# Side-chain swaps in a nanobody modelled against Plexin-A4

The starting design is a 123-residue nanobody (VHH) that sits against the IPT/TIG domain of mouse Plexin-A4, using both its loops and its framework. All structures and binding effects described here come from computer prediction, not from experiment.

Target sequence: PRITEIIPVTGPREGGTKVTIRGENLGLEFRDIASHVKVAGVECSPLVDGYIPAEQIVCEMGEAKPSQHAGFVEICVAVCRPEFMARSSQLYYFM

Starting nanobody: QVQLQESGGGLVQAGSSLRLACAATGSSVSRLPMGWYRQAPGKQRGMVAIINTDGTTIYADSVKGRFTISRDNAKNTVYLQMNSLKPEDTATYYCHAGEIEEDYDGEELYFYWGQGTQVTVSS

Here is the predicted structure of the unmutated complex.
Amino acid sequence: PRITEIIPVTGPREGGTKVTIRGENLGLEFRDIASHVKVAGVECSPLVDGYIPAEQIVCEMGEAKPSQHAGFVEICVAVCRPEFMARSSQLYYFM
Amino acid sequence: QVQLQESGGGLVQAGSSLRLACAATGSSVSRLPMGWYRQAPGKQRGMVAIINTDGTTIYADSVKGRFTISRDNAKNTVYLQMNSLKPEDTATYYCHAGEIEEDYDGEELYFYWGQGTQVTVSS
């Protein structure tokens, strides 16, 4: 799997931002990606209505801890093993 | 490892301008996402402005149109130009740098901070 773009790249620490993750080979169905989507170390809850097989995940950000400032998007497709994981090149920043 | 030193803070009246500087050693500022955060007493440290390695910028809503982040590679320094200062801008301002380290465990993002410079804006 490969992440090509994240939108937006910033959001409030309180969470609630819907983050769109675009890429390639992002699973064949929603359950393949539903167990592990993290943005800057924070859980981002995937939304079935925003999922496009292989191409797109939309998730809703949780609340950031005071020590969390920025980080990569990280996903697992089916299992969390290196060959089935993707990490963004873009950083997401908490306001 | 990168080391950061802020300067340019002070006490000013509302409506004034200040320019903060963050001088870096140990790494080039052009190769790191860098920025400014601020912390007022009793509040969490919050993002003010970020300048990414490709030159794109991100600003907190409360400072858009008033603050400008820039980078001077020759001086290895990042600046924050603060115009139209308001009392609510009063805070300790911290420079930060993100450094991506690649080792046998993969890529890791580390954040480095300066010691902070005080900005106080009186009404």

Numbering runs sequentially along each chain rather than by an antibody scheme. The nanobody's CDR2 residues Ile50, Asn52 and Ile58 gather around target Tyr93, and Pro33 of CDR1 rests on target Leu91. In CDR3, Ile100, Glu107, Leu109 and Phe111 meet target Phe72, Arg87, Leu91 and His69–Ala70, respectively. Framework residues Gln44, Met47 and Trp113 touch target Pro66, Met95 and His69.

Every swap is in the nanobody. Each variant is built from and compared with the parent sequence, meaning the best design so far.

## I50W and I58F

Together, the CDR2 swaps I50W and I58F are predicted to be deleterious. In the parent sequence both isoleucines touch target Tyr93, and Ile58 also reaches target Val9 and Thr10. The variant cannot be placed reliably on the target. The aromatic rings may crowd this patch, but neither can be blamed individually.

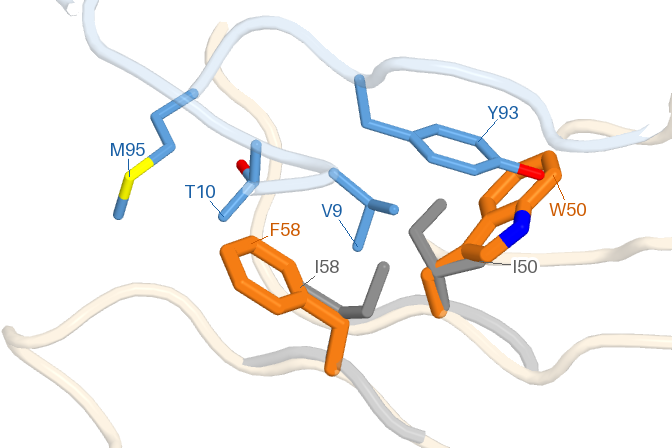
I50W and I58F laid onto the parent's pose near target Val9, Thr10, Tyr93 and Met95, with old side chains gray, new ones orange and target residues blue. These views use one predicted model apiece and draw its polar contacts as dashes; a bond that most other predictions lack is treated as absent in the text.

## I50P

With I50P, predicted binding is greatly improved. Proline keeps the contact with target Tyr93, and the gains appear next door: the backbone of nanobody Ile51 hydrogen-bonds to Tyr93, while Asn52 lies against target Leu91 and bonds to its backbone. The compact, rigid ring plausibly lets CDR2 settle closer. This variant becomes the parent sequence.

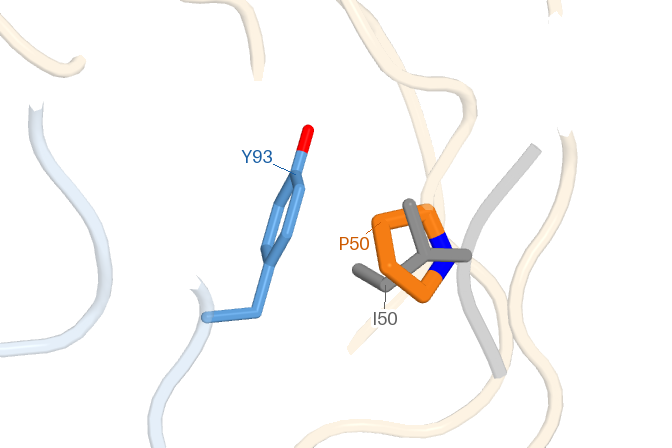
I50P beside target Tyr93.

## N52T

The N52T variant is predicted to bind more weakly. Nanobody Asn52 touches target Gln90, Leu91 and Tyr93 and bonds to the Leu91 backbone, whereas threonine retains only Tyr93. Neighbouring Ile51 and Thr53 lose their hydrogen bonds to the target too, suggesting that the asparagine amide positions this whole stretch.

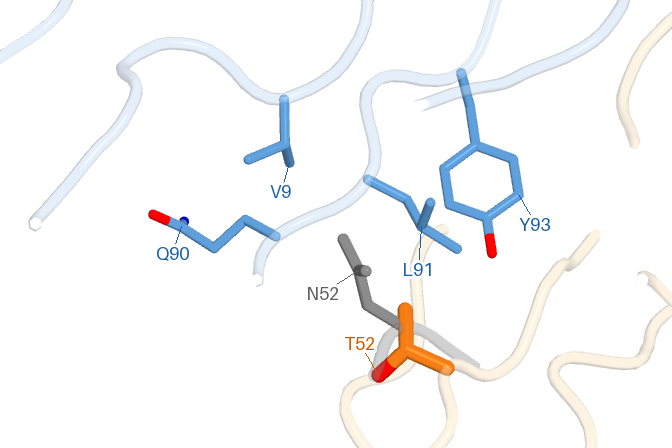
N52T with target Val9, Gln90, Leu91 and Tyr93.

## N52E and G98L

Combining N52E with G98L is predicted to be harmful. Glutamate only grazes target Leu91 and Tyr93, and unlike asparagine, its charged side chain cannot donate a hydrogen bond. Nanobody Ile51 and Thr53 again lose their bonds. CDR3 position 98 makes no lasting target contact as either residue, though an indirect effect remains possible.

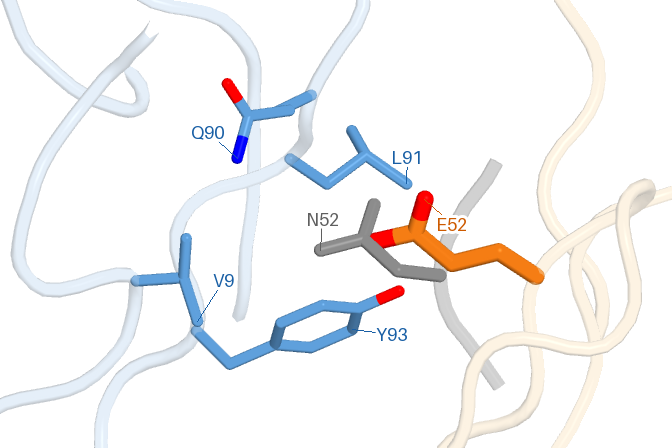
N52E with target Val9, Gln90, Leu91 and Tyr93.

## T53A

Predicted binding is reduced by T53A in CDR2. The threonine hydrogen-bonds to the backbone of target Ser89 and touches target Leu91; alanine, lacking the hydroxyl, does neither. Nanobody Asn52 trades its hold on Leu91 for a bond to target Tyr93, and Ile51 loses its bond, so these CDR2 contacts appear interdependent.

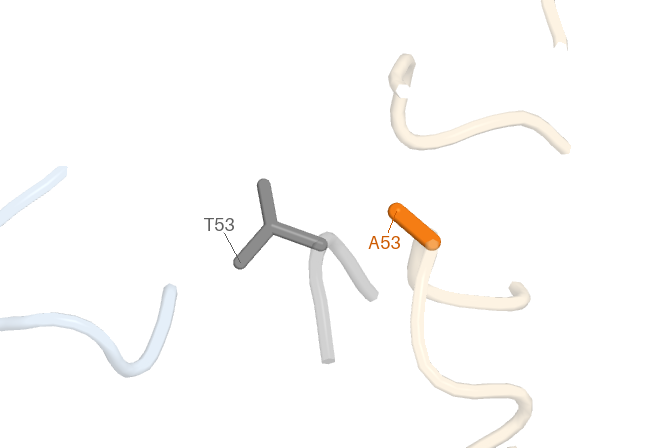
T53A, with the parent laid onto the variant's pose and no target residue near enough to draw.

## E107G and L109V

The CDR3 pair E107G and L109V is predicted to be strongly beneficial. The salt bridge from Glu107 to target Arg87 disappears, as does the contact of Leu109 with target Leu91. Instead, Gly107 and Val109 form backbone-to-backbone hydrogen bonds with target Phe72 and Ala70, and the valine rests against target Gly71 and Phe72. Nanobody Gly106 gains bonds to target Gly41 and Glu74, and Glu108 reaches target Ala40.

Smaller side chains seem to let the loop lie along the target like an added strand, though the credit cannot be divided between the swaps. Both are carried forward.

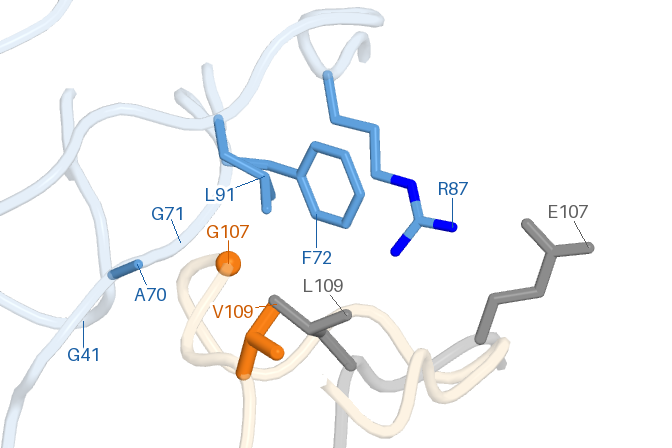
E107G and L109V with target Gly41, Ala70, Gly71, Phe72, Arg87 and Leu91.

## I51V and Y104M

I51V with Y104M is predicted to be neutral. CDR2 position 51 bonds to target Tyr93 through its backbone, which valine does equally well. In CDR3, methionine keeps the tyrosine's contact with target Glu74 and exchanges target Met85 for Arg87, apparently an even trade. The parent sequence stays.

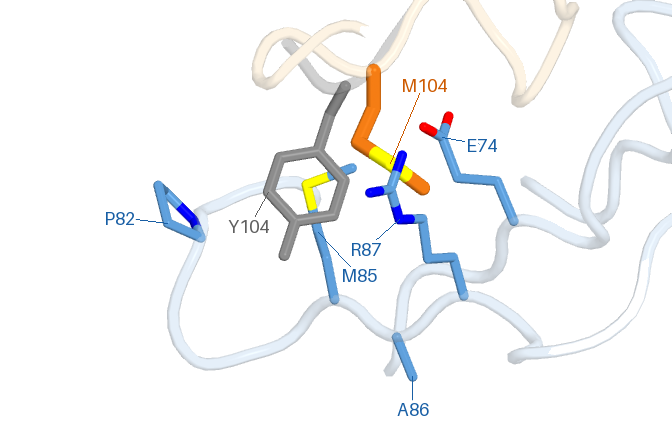
Y104M with target Glu74, Pro82, Met85, Ala86 and Arg87.

## D54S and T56V

The variant carrying D54S and T56V in CDR2 is predicted to bind more weakly. The shorter serine loses the hydrogen bond from Asp54 to target Gln90, while position 56 stays off the target in both designs. Nanobody Ile51 and Asn52 also lose bonds. The contacts point toward Asp54, but its swap is not isolated.

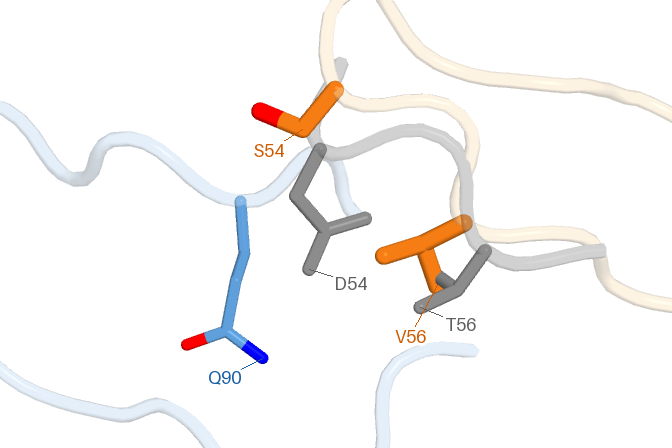
D54S and T56V near target Gln90.

## G107L and E108K

Predicted binding is sharply reduced by G107L with E108K. Leucine touches target Phe72 and Arg87 but forfeits glycine's backbone bond, and lysine gives up the contact of Glu108 with target Ala40. The backbone bonds of nanobody Gly106 and Val109 vanish as well, as though added bulk or reversed charge had lifted the loop.

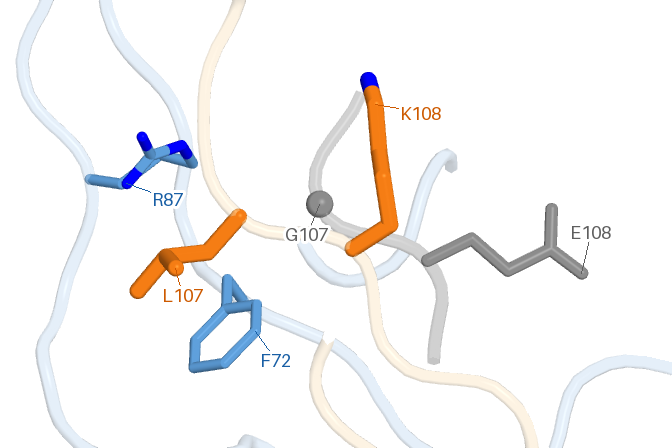
G107L and E108K with target Phe72 and Arg87, the parent laid onto the variant's pose.

## I100T

I100T in CDR3 is predicted to be helpful. Threonine, branched like isoleucine but smaller and more polar, keeps the contact with target Phe72 and adds target Leu91. Nanobody Asp103 gains a salt bridge to target Arg87, and Glu108 reaches target Gln68, suggesting a better-seated loop. The swap joins the parent sequence.

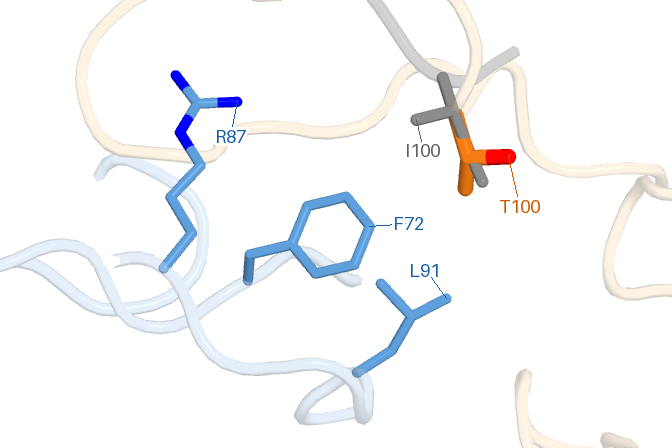
I100T with target Phe72, Arg87 and Leu91.

## G107D

G107D is predicted to be strongly deleterious. Aspartate preserves the backbone bond to target Phe72 and adds a bond to the backbone of target Gly41, but it brings a negative charge close to target Glu74, where repulsion is likely. Nanobody Asp103 and Tyr104 release target Arg87, and framework Tyr37 loses its bond to the backbone of target Phe94.

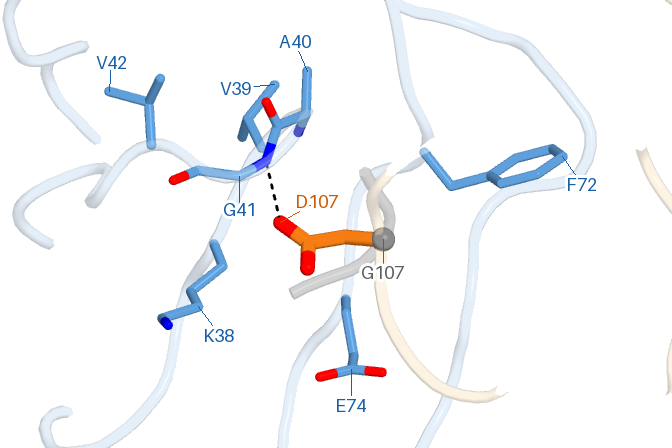
G107D with target Lys38 through Val42, Phe72 and Glu74.

## P50Y and T100F

The pairing of P50Y with T100F is predicted to be very harmful. Large rings replace the compact residues that touch target Tyr93 (Pro50) and target Phe72 and Leu91 (Thr100), and no dependable binding arrangement emerges. Crowding at either site is plausible, since both have favored a smaller residue.

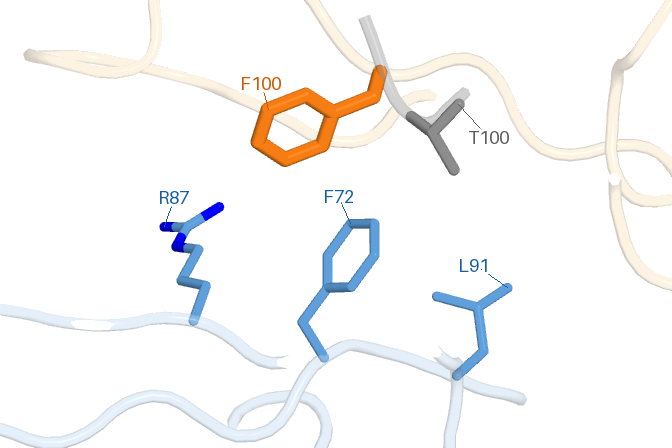
T100F laid onto the parent's pose, with target Phe72, Arg87 and Leu91.

## G107S

With G107S, the nanobody is predicted to bind more weakly. Serine retains the backbone bond to target Phe72 and bonds to target Gly41, but nanobody Gly106 loses its bonds to target Gly41 and Glu74, and the Asp103 salt bridge breaks. Even a small, uncharged side chain seems to disturb this loop, so charge is probably only part of aspartate's cost.

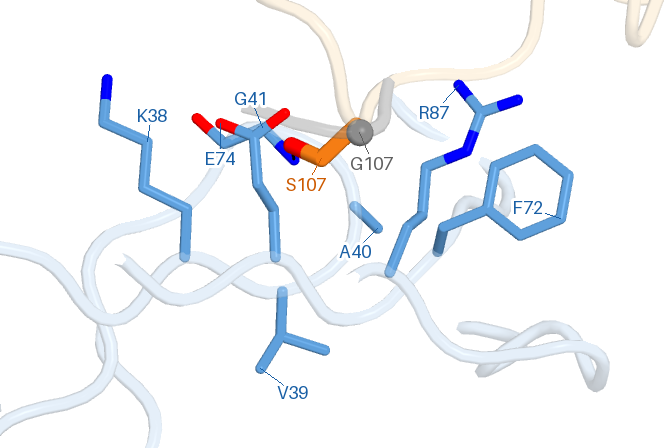
G107S with target Lys38 through Gly41, Phe72, Glu74 and Arg87.

## G106Y and G107W

G106Y with G107W is predicted to bind far more weakly. Tryptophan spreads over target Glu74, Met85, Ala86 and Arg87, while tyrosine merely brushes Glu74. The hydrogen bonds of both glycines are gone, along with the links from nanobody Asp103 and Tyr104 to target Arg87. The added surface apparently cannot replace close backbone pairing.

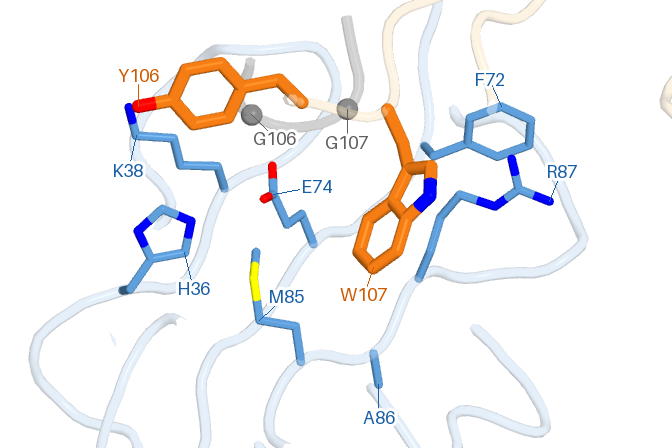
G106Y and G107W with target His36, Lys38, Phe72, Glu74 and Met85 through Arg87.

## N52Q and F111A

For N52Q with F111A, predicted binding is greatly reduced. Glutamine keeps the amide's bond to the backbone of target Leu91, though it no longer rests against that residue. In CDR3, alanine abandons the contacts of Phe111 with target His69, Ala70 and Tyr93. Nanobody Tyr37 and Ile51 also lose hydrogen bonds. The missing ring may matter most, but the swaps are not separated.

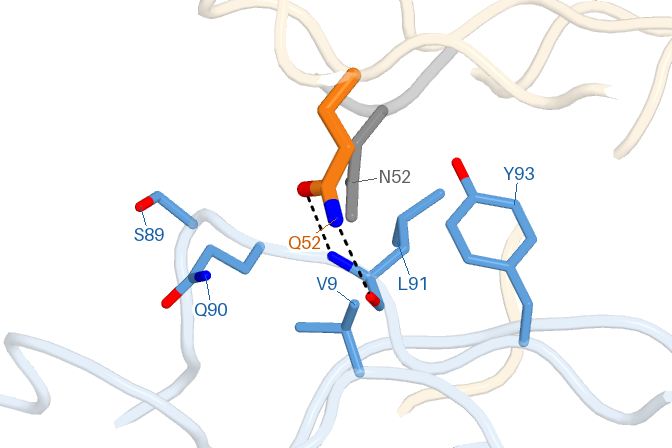
N52Q with target Val9, Ser89, Gln90, Leu91 and Tyr93.

## N52L and V109L

N52L together with V109L is predicted to be deleterious. Leu52 has no amide to bond with target Leu91 and touches only target Tyr93. Leu109 keeps the backbone bond to target Ala70 and shifts from target Gly71 toward Leu91, while nanobody Tyr37 loses its hold on target His69 and Phe94. The pattern at position 52 resembles N52T, leaving the role of V109L uncertain.

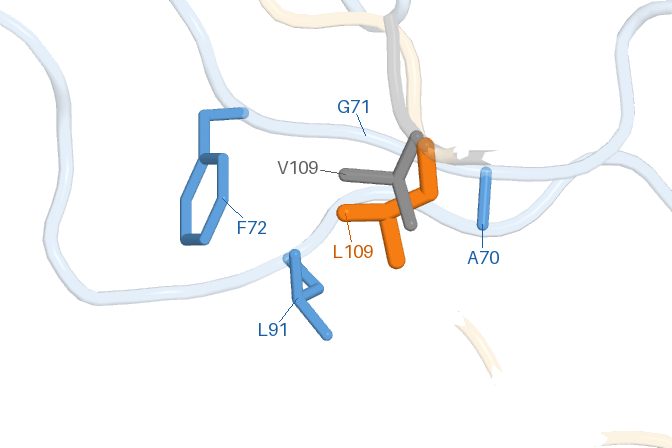
V109L with target Ala70, Gly71, Phe72 and Leu91.

## I58F

On its own, I58F is predicted to be harmful. Isoleucine spans target Val9 and Tyr93, whereas phenylalanine touches only Val9, and nanobody Tyr37 loses its bond to target Phe94. A branched aliphatic side chain seems to fit here better than a flat ring.

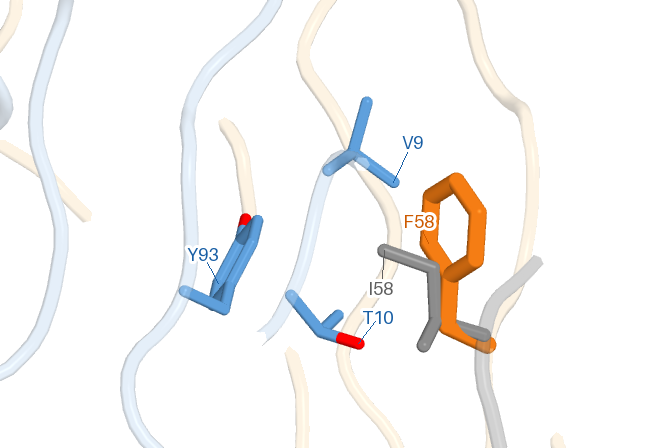
I58F with target Val9, Thr10 and Tyr93.

## I51Y

Predicted binding is essentially unchanged by I51Y. The backbone bond to target Tyr93 persists, consistent with a side chain that lies away from the interface. Nanobody Met47 gains contact with target Tyr93, while Tyr37, Asn52 and Glu108 each give something up. The swap is not kept.

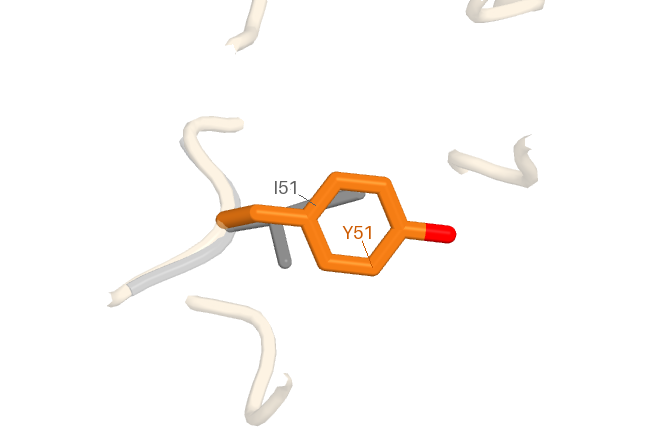
I51Y, with no target residue near enough to draw.

## I58G and E108D

The combination of I58G and E108D is predicted to be highly deleterious. Glycine leaves target Val9 and Tyr93 and only skims target Thr10. Aspartate, shorter than glutamate, makes just glancing contact around target Ala40 and Gln68. Nanobody Tyr37 and Ile51 lose hydrogen bonds, which new contacts from Met47, Thr56 and Val109 apparently do not offset. Either shortening could be responsible.

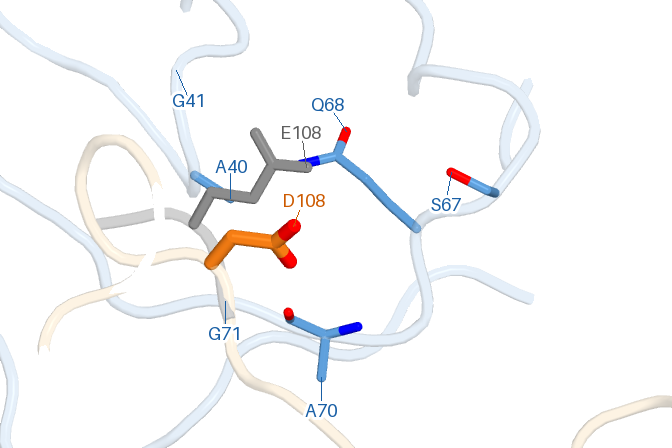
E108D with target Ala40, Gly41, Ser67, Gln68, Ala70 and Gly71.

## The resulting design

The best design overall carries I50P, I100T, E107G and L109V. It is predicted to bind much more tightly than the starting nanobody, and its interface is modelled with confidence.

Final nanobody: QVQLQESGGGLVQAGSSLRLACAATGSSVSRLPMGWYRQAPGKQRGMVAPINTDGTTIYADSVKGRFTISRDNAKNTVYLQMNSLKPEDTATYYCHAGETEEDYDGGEVYFYWGQGTQVTVSS

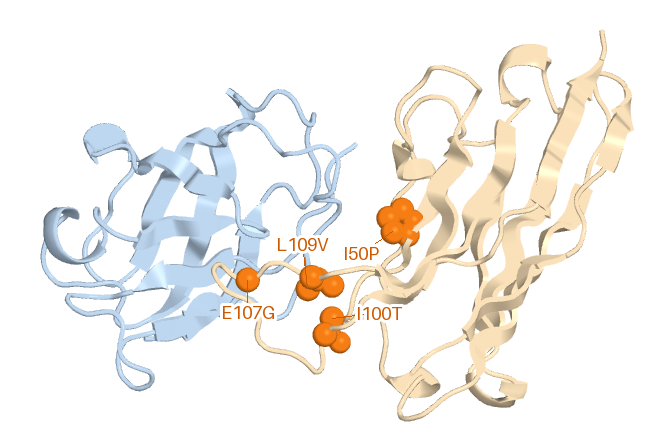
The whole final complex, with the target pale blue, the nanobody pale orange and side chains that differ from the start as orange spheres.

## What this target wants from a binder

Along target Ser89 to Tyr93, the predictions favor a compact CDR2 with well-placed polar groups: proline at nanobody position 50, asparagine at 52 and threonine at 53, probably helped by Asp54. Isoleucine at 58 suits target Val9 and Tyr93. Position 51 works through its backbone and tolerates valine or tyrosine.

Along target Ala70 to Glu74 and nearby Gly41, they favor backbone pairing with CDR3. Glycine at nanobody position 107 has the clearest support, accompanied by Gly106, Glu108 and Val109. A small threonine at 100 fits against target Phe72 and Leu91, while Asp103 supplies the salt bridge to target Arg87. The aromatic rings of nanobody Phe111, Tyr37 and Trp113 gather around target His69, although none is tested alone.

The predictions disfavor any tested side chain at nanobody position 107, especially an acidic one near target Glu74, as well as replacing Asn52, removing the Thr53 hydroxyl or placing phenylalanine at 58. Judging from paired swaps only, they also disfavor large rings at 50, 100 and 106 and stripping the side chains from 58 or 111. Overall, they favor close backbone approach over added side-chain bulk.